The starting design is an antibody Fv modelled against a bacterial DUF4406 domain-containing protein. Its heavy chain (HC) sits over a target loop and the neighbouring strands, while its light chain (LC) reaches from those strands to a helical face.

Target sequence: MKVYIAGKITGNPDYKRQFLDAERYLKSQGHITMNPAVLPAGFEHHEYMTICFAMINVCDAVYFLHNWTVSIGARMEFDHAKSIEKILIFQVVERLESPLPSHMYDNPVFLEVGMNAES

Starting design: VH: QVQLQQSGAEVKKPGESLKISCEASGYSVTSFLIGWVRQMPGKGLEWMGIISVGDSVTRYSPPFQGQVTITADRSITTAYLEWSSLKASDTAMYYCARVLLPGGMALFIPWGQGTLVTVSS VL: DIQMTQSPDSLAVSLGERATINCESSQTLSNSDGTINFLAWYQQKPGQPPKLLISWASVRISGVPDRFSGSGSGTSFTLTISSLQAEDVAVYYCQQGDEKPVTFGQGTRLEIK

Computed backbone of the complex, before any changes:
Amino acid sequence: MKVYIAGKITGNPDYKRQFLDAERYLKSQGHITMNPAVLPAGFEHHEYMTICFAMINVCDAVYFLHNWTVSIGARMEFDHAKSIEKILIFQVVERLESPLPSHMYDNPVFLEVGMNAES
Amino acid sequence: QVQLQQSGAEVKKPGESLKISCEASGYSVTSFLIGWVRQMPGKGLEWMGIISVGDSVTRYSPPFQGQVTITADRSITTAYLEWSSLKASDTAMYYCARVLLPGGMALFIPWGQGTLVTVSS
Amino acid sequence: DIQMTQSPDSLAVSLGERATINCESSQTLSNSDGTINFLAWYQQKPGQPPKLLISWASVRISGVPDRFSGSGSGTSFTLTISSLQAEDVAVYYCQQGDEKPVTFGQGTRLEIK
Repeated sequence: MKVYIAGKITGNPDYKRQFLDAERYLKSQGHITMNPAVLPAGFEHHEYMTICFAMINVCDAVYFLHNWTVSIGARMEFDHAKSIEKILIFQVVERLESPLPSHMYDNPVFLEVGMNAES
Repeated sequence: QVQLQQSGAEVKKPGESLKISCEASGYSVTSFLIGWVRQMPGKGLEWMGIISVGDSVTRYSPPFQGQVTITADRSITTAYLEWSSLKASDTAMYYCARVLLPGGMALFIPWGQGTLVTVSS
Repeated sequence: DIQMTQSPDSLAVSLGERATINCESSQTLSNSDGTINFLAWYQQKPGQPPKLLISWASVRISGVPDRFSGSGSGTSFTLTISSLQAEDVAVYYCQQGDEKPVTFGQGTRLEIK
């Protein structure tokens, strides 16, 4: 599948590594990745959202990093992807108390939900 | 795919101890969240508690705190639910389920087949 | 603790007709901008364990038929089955996933009229 990566960029000093680890994982599973973390700095938020929505539109699925719900951009991407019936894949944390350790990206647990997901 | 296999049905008397199991199989994982859910005859679902199998961090729903013990054995990816002294009111179906926390929302998928516990004199 | 109340307790619906099940929470399950609702729906067929149908109030789990839909926000949520099938006879539960302890609604029994 063609898979867009969504997650917290603004205010996340570790975002480049987190998005790259997700990209590496998704490629290892035979997917083509769309990684917005490679976009150049210096644009306005609404300009990034225009670009990122276009990226989502050409992908089959959106892969959400574990802390996506605290990102305004990722929540907008969630609403958009849902409204155009993309496959939604969620990176899952199986811990009660801690942020995701970096090594969790090597063997991610995920929940696949989507209106068009089928065998 | 993760599958959950629970131990078989139990018929017990009041005052007896009991330990039922929930074994996870499928993928090897370093951390695994198992929740326990009670369903009394003809009643709804009640969340009892949750354990991280990897580090045995455990949390109980308040009505069940001190009433049951949830434990795990990481080496065989198994969670346990234990009573030290059963009561007739413990008669119920007991489910385990894998708990996923996508974006912090607790979701139960998949579920074990259930263990029927009958406590009567 | 968040109390979850379903209505009705039971209903009977003719094959091919719409079934509607309501769920009310004692406090909001929405995040601050209303984009995320921490509410799930489960189906429990006779003699079977529960099965997750819908997460975040409106997102179907893979493999769930599209006749199942969820809606709502804040404290009021709805599960709709647009064209009832015989295999949909079950008890349906809502569940809040916003805070611990996790709580379920009391269940709604759906039967064929």

Numbering is sequential along each chain, without an antibody scheme, and residues not marked HC or LC belong to the target. HC Leu33, HC Ile50 and HC Val57 gather around Leu96 in the loop, and HC Leu100 rests on Val92 and Leu111. On the helical face, LC Ile36 lies against Trp68, Thr69 and Arg75, and LC Asp33 forms a salt bridge with Arg75. Every structure and outcome here is a computed prediction, with nothing measured in a lab.

## Trial 1

Is HC L100D/LC S58H positive, negative or null for affinity? Strongly negative, the prediction says. HC Leu100 covers Val92 and Leu111, while LC Ser58 only grazes Lys82. The variant has no reliable pose to inspect. Burying a charge against hydrophobic side chains is a plausible cost, though the histidine may share the blame.

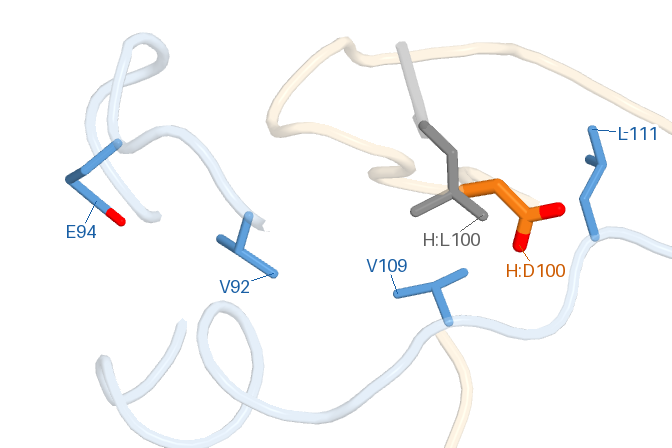
HC L100D is shown with the old side chain gray, the new one orange, and target Val92, Glu94 and Leu111 blue. The close-ups each come from a single predicted structure, whose polar contacts are dashed; the text goes by what most predictions agree on, which may be fewer bonds.

## Trial 2

Would HC L100Y/LC I36W bind any differently from the running best? Yes, it is predicted to bind far more weakly. Both swaps put large rings where aliphatic side chains already fit, one against Val92 and Leu111, the other against Trp68, Thr69 and Arg75. We can suspect crowding, but the new contacts are uncertain.

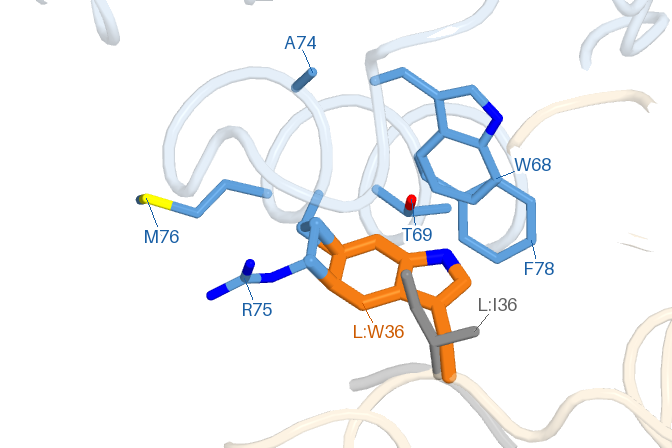
LC I36W appears among target Trp68, Thr69, Arg75 and Phe78.

## Trial 3

Does LC I36Q/S62D leave binding intact? No, it badly impairs predicted binding. Glutamine brings a polar amide to the packing site by Trp68, and aspartate replaces a serine that hydrogen-bonds to the backbone of Glu112. Poorer packing and repulsion between acids are both candidates, with no trustworthy pose to decide between them.

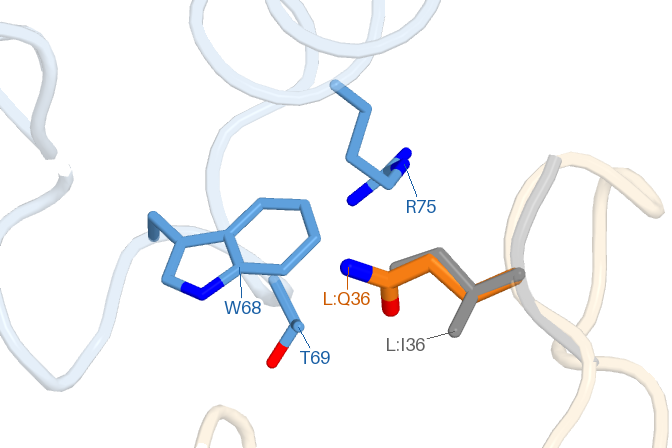
LC I36Q is laid onto the earlier pose beside target Trp68, Thr69 and Arg75.

## Trial 4

After HC P102I/L107S, how well does this binder bind? Less well than before, as modelled. HC Pro102 rests on Phe90, and HC Leu107 just brushes Leu111. Replacing both could reshape the third HC binding loop, but the variant cannot be placed well enough to tell.

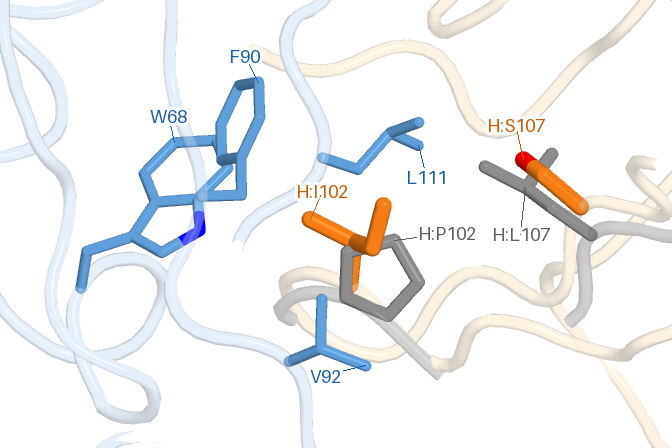
HC P102I/L107S is drawn with target Trp68, Phe90, Val92 and Leu111.

## Trial 5

How would you rate HC V57I/LC D33E for affinity? Negative, by the computation. HC Val57 lies against Leu96 and Glu97, and LC Asp33 pairs with Arg75. Each swap keeps the chemistry and adds a single carbon, so at least one site may be sensitive to size, although the new geometry is unresolved.

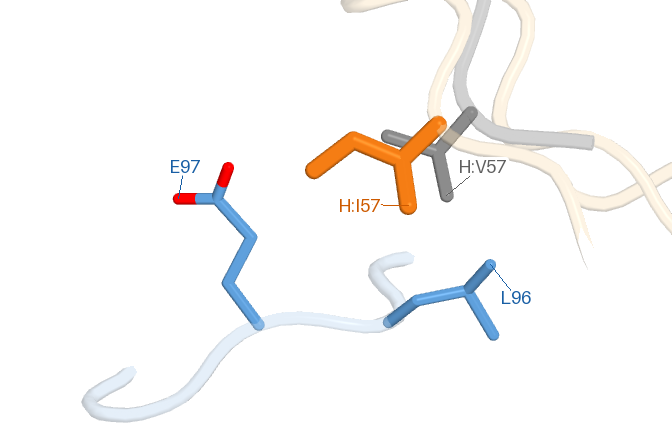
HC V57I appears beside target Leu96 and Glu97.

## Trial 6

Would HC S31N/LC I61E change how the binder holds the target? Yes, we expect a weaker hold. HC Ser31 hydrogen-bonds to the backbone of Glu94, and LC Ile61 lightly touches Val113. Asparagine might disturb that bond, or glutamate might suit its hydrophobic neighbour poorly; no dependable pose tests either idea.

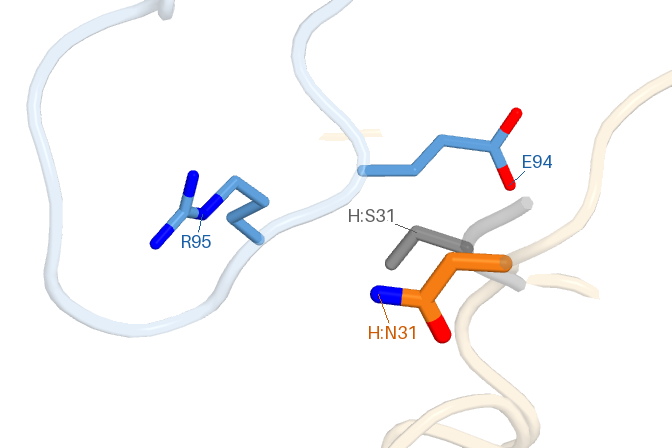
HC S31N is overlaid on the earlier pose near target Glu94 and Arg95.

## Trial 7

Does HC S52E/HC M105L/LC T35L leave binding intact? Yes, and it improves predicted binding. HC Ser52 hardly reaches the target loop, whereas HC Glu52 packs against Arg95 and Leu96, forms a salt bridge with Arg95 and hydrogen-bonds to the Leu96 backbone. LC Thr35 rests only on Asp79, but LC Leu35 also spans Arg75 and Met76, and LC Asp33 now packs against Arg75. HC position 105 makes no lasting contact before or after.

The longer side chains at HC 52 and LC 35 seem to reach unused partners, though neither is tested alone. All three swaps enter the running best.

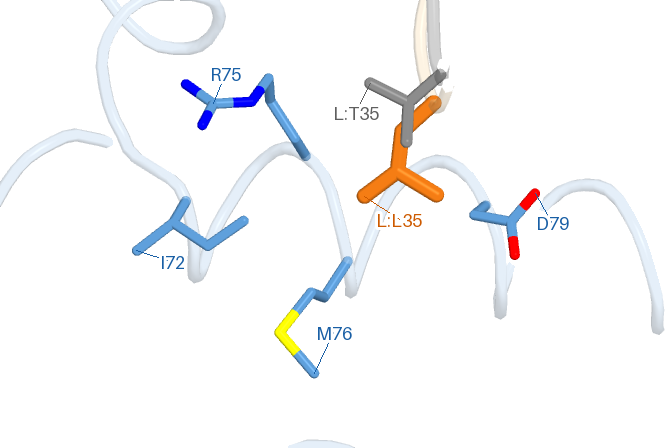
LC T35L is shown with target Ile72, Arg75, Met76 and Asp79.

## Trial 8

How well does the binder bind after HC I50F/I109V? Less well than the running best, the prediction suggests. HC Phe50 still meets Leu96, and HC Val109 grazes Leu111 as the isoleucine does. Elsewhere LC Ile36 gains Phe78, but HC Glu52 stops packing against Leu96. Perhaps the ring disturbs the fit around that leucine.

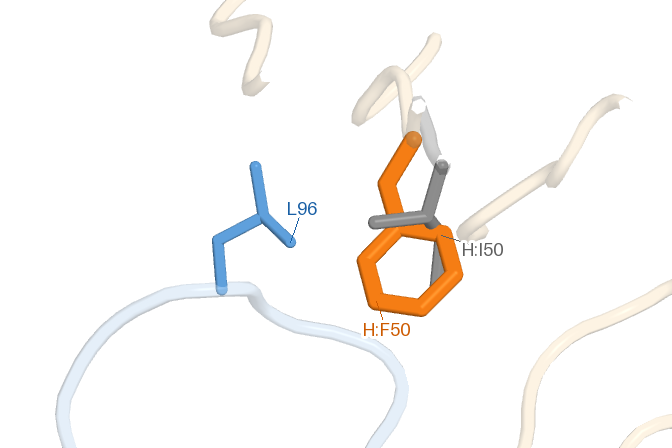
HC I50F is drawn next to target Leu96.

## Trial 9

Positive, negative or null: what is HC S31G/LC I36Y/LC I61Y for affinity? Negative, by a large predicted margin. In the running best, HC Ser31 only skims Glu94, LC Ile61 rests on Val113, and LC Ile36 fills the site by Trp68. No clear pose emerges. A ring at LC 36 again accompanies a steep loss, which suggests limited room.

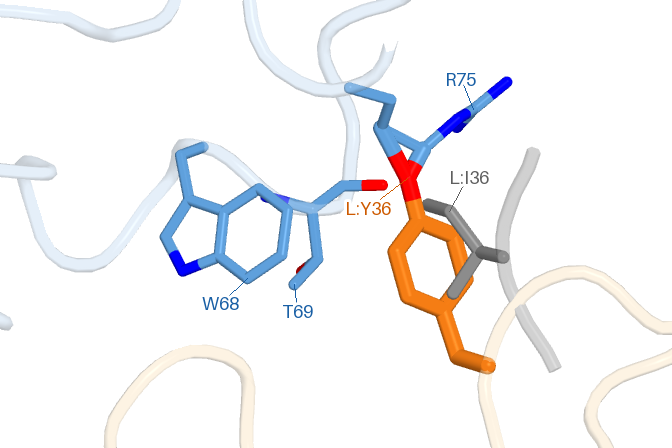
LC I36Y appears with target Trp68, Thr69 and Arg75.

## Trial 10

Would LC N31S/S58D bind any differently from the running best? Yes, more strongly, as computed. LC Ser58 offers Lys82 a hydrogen bond at this stage, while LC Asp58 packs against it and forms a salt bridge. LC position 31 stays in glancing contact with Arg75. Nearby, LC Ile36 picks up Phe78 and LC Trp56 picks up Thr69. The charge pair is the likeliest explanation, though it is not isolated, and both swaps are carried forward.

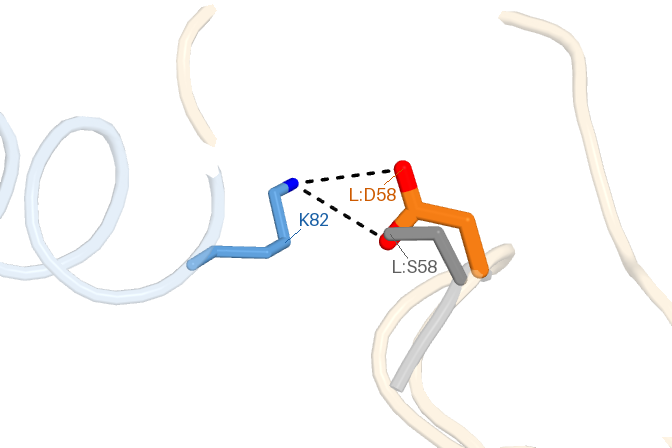
LC S58D is shown beside target Lys82.

## Trial 11

Does binding stay intact with HC F32D/LC I61V? No, modelled binding is impaired. HC Phe32 just reaches Glu94, and aspartate there sets one negative charge close to another. The shorter LC Val61 gives up Val113 and merely brushes Glu112, while HC Leu100 loses its packing against Glu94. Repulsion and lost packing could both contribute.

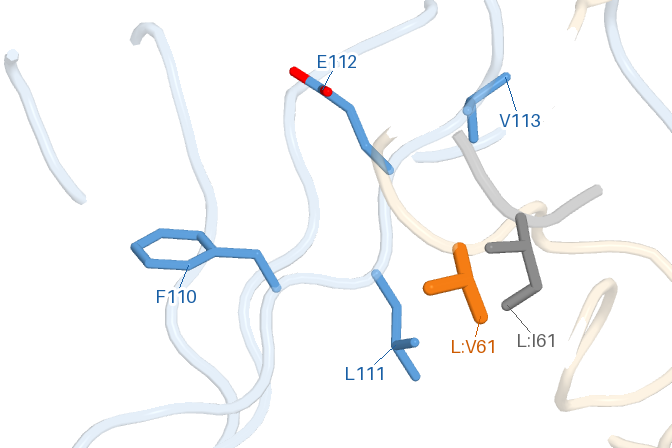
LC I61V is drawn near target Leu111, Glu112 and Val113.

## Trial 12

After HC L33F/P102G, how well does this binder bind? Far less well, according to the prediction. HC Phe33 keeps Glu94 and Arg95 but loses Leu96, which HC Ile50 and HC Val57 also lose. HC Gly102 leaves Phe90 for faint contacts elsewhere, and HC Leu100 comes off Glu94. Although HC Leu101 now meets Leu96, the original cradle for that residue has come apart, perhaps through the ring's bulk or the glycine's flexibility.

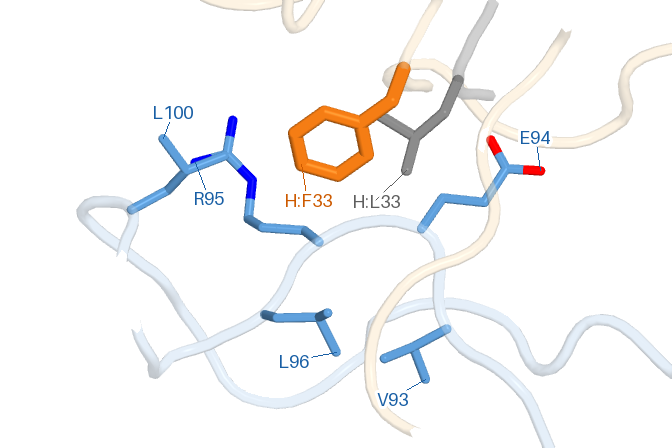
HC L33F appears with target Val93, Glu94, Arg95 and Leu96.

## Trial 13

How would you rate LC L35S/D58Y for affinity? Strongly negative, as modelled. Serine is probably too short to cover Arg75, Met76 and Asp79 as LC Leu35 does, and tyrosine lacks the charge that LC Asp58 offers Lys82. This reasoning rests on the old contacts, since the variant's placement is uncertain.

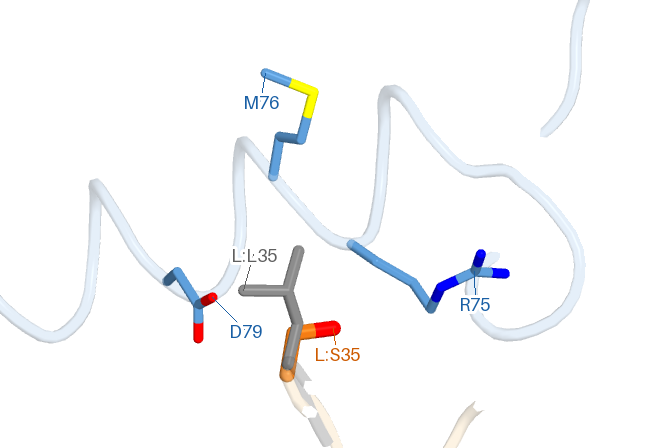
LC L35S is shown against target Arg75, Met76 and Asp79.

## Trial 14

Would HC E52L/LC D33Y make any difference to binding? Yes, it is expected to be much weaker. HC Leu52 only grazes Glu94, giving up the glutamate's hold on Arg95 and Leu96. LC Tyr33 lies against Ile72 and Arg75 but cannot keep the aspartate's salt bridge. Both target arginines lose an acidic partner, and the added packing apparently does not compensate.

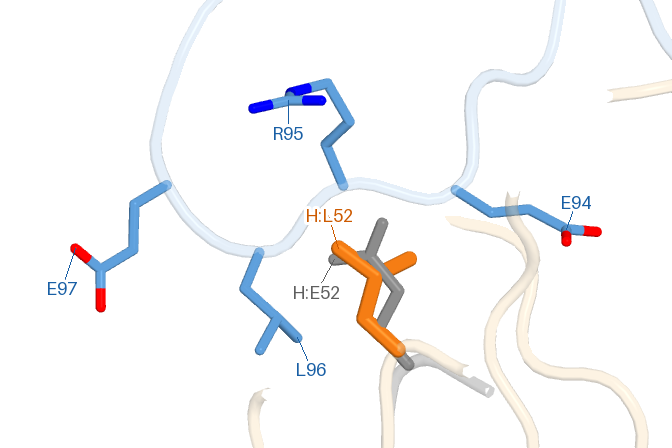
HC E52L is drawn with target Glu94, Arg95, Leu96 and Glu97.

## Trial 15

Does HC T30H/V99N/I109F leave binding intact? No, predicted binding falls sharply. HC Thr30, HC Val99 and HC Ile109 make only marginal contact with His103, Glu94 and Leu111, respectively, and the variant yields no reliable pose. The contacts do not explain a loss this large.

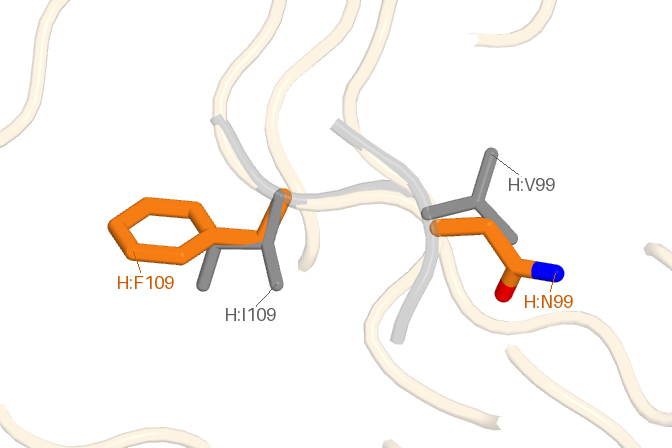
HC V99N/I109F is laid onto the earlier pose, with no target residue close enough to draw.

## Trial 16

How well does the binder bind after HC L33I/HC G103K/LC I36F? Much less well, the computation indicates. HC Leu33 lines Glu94, Arg95 and Leu96, the HC Gly103 backbone hydrogen-bonds to Thr69, and LC Ile36 sits among Trp68, Thr69, Arg75 and Phe78. Altered branching, a long charged side chain and a ring could each upset a close fit, but the new contacts are unknown.

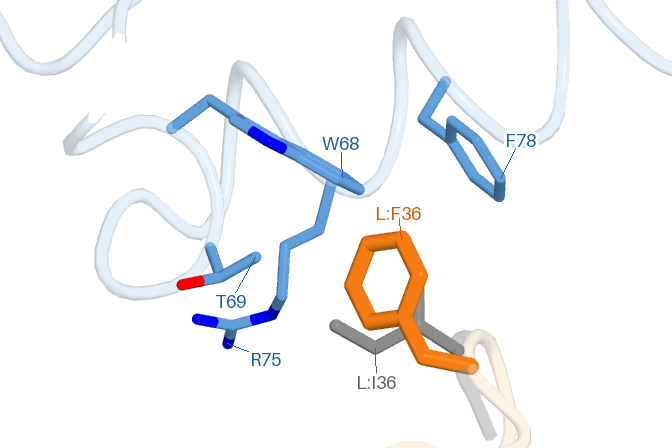
LC I36F appears among target Trp68, Thr69, Arg75 and Phe78.

## Trial 17

Is HC P102A/LC I36V positive, negative or null for affinity? Positive, by prediction. HC Ala102 trades the proline's contact with Phe90 for a light touch on Val92. LC Val36 keeps Trp68, Arg75 and Phe78 but releases Thr69. LC Glu99 gains Leu96, while LC Trp56 loses Thr69 and LC Arg60 loses its backbone hydrogen bond to Gly114. The contacts do not clearly account for the gain, though smaller side chains may let the Fv settle differently. Both swaps are kept.

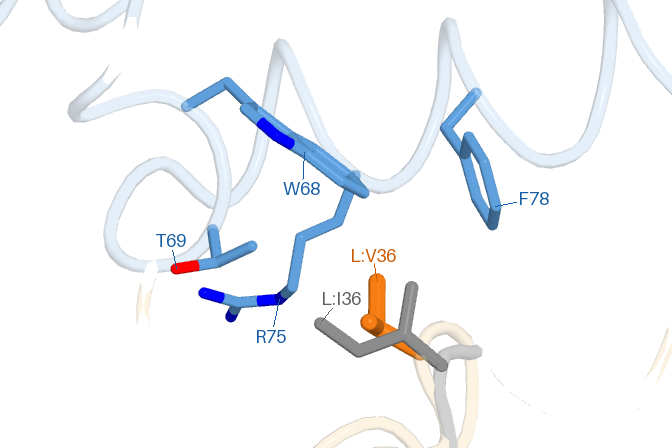
LC I36V is shown with target Trp68, Thr69, Arg75 and Phe78.

## What the target wants

The design from trial 17 is the overall best, with a confidently modelled interface and far better predicted binding than the start. It carries HC S52E/P102A/M105L and LC N31S/T35L/I36V/S58D.

Final design: VH: QVQLQQSGAEVKKPGESLKISCEASGYSVTSFLIGWVRQMPGKGLEWMGIIEVGDSVTRYSPPFQGQVTITADRSITTAYLEWSSLKASDTAMYYCARVLLAGGLALFIPWGQGTLVTVSS VL: DIQMTQSPDSLAVSLGERATINCESSQTLSSSDGLVNFLAWYQQKPGQPPKLLISWADVRISGVPDRFSGSGSGTSFTLTISSLQAEDVAVYYCQQGDEKPVTFGQGTRLEIK

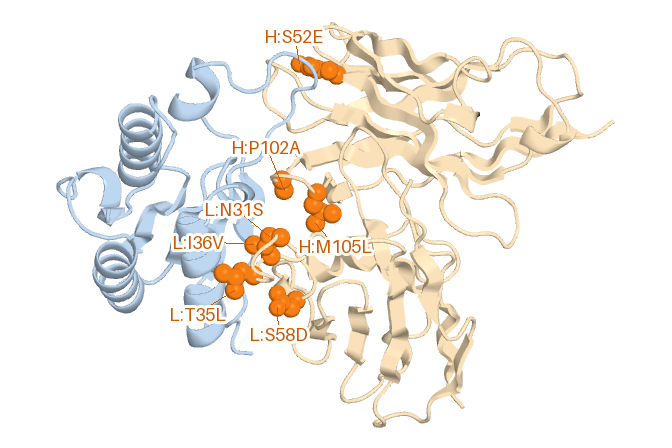
The whole final complex shows the target in pale blue and the binder in pale orange, with side chains that differ from the start as orange spheres.

So what do the predictions favor? The swaps always come in groups, so each preference is an inference. The clearest is for acids facing the target's basic residues: HC Glu52 with Arg95, LC Asp33 with Arg75, and LC Asp58 with Lys82. HC Arg98 supplies the reverse pairing with Glu94.

They also favor aliphatic packing of moderate size. HC Leu33, HC Ile50 and HC Val57 cradle Leu96, HC Leu100 covers Val92 and Leu111, LC Leu35 reaches Met76, and LC Val59 and LC Ile61 meet Val113. LC 36 suits valine or isoleucine, beside an aromatic patch where LC Trp56 meets Trp68, Phe78 and Phe90. Backbone hydrogen bonds tie HC Leu101 to Val93 and HC Gly103 to Thr69. Between them, HC 102 accepts alanine, while variants with glycine or isoleucine fare worse.

Finally, the predictions argue against rings at LC 36 or around Leu96, charged or polar side chains in the hydrophobic sites, an acid next to Glu94, and giving up the salt bridges to Arg75, Lys82 and Arg95.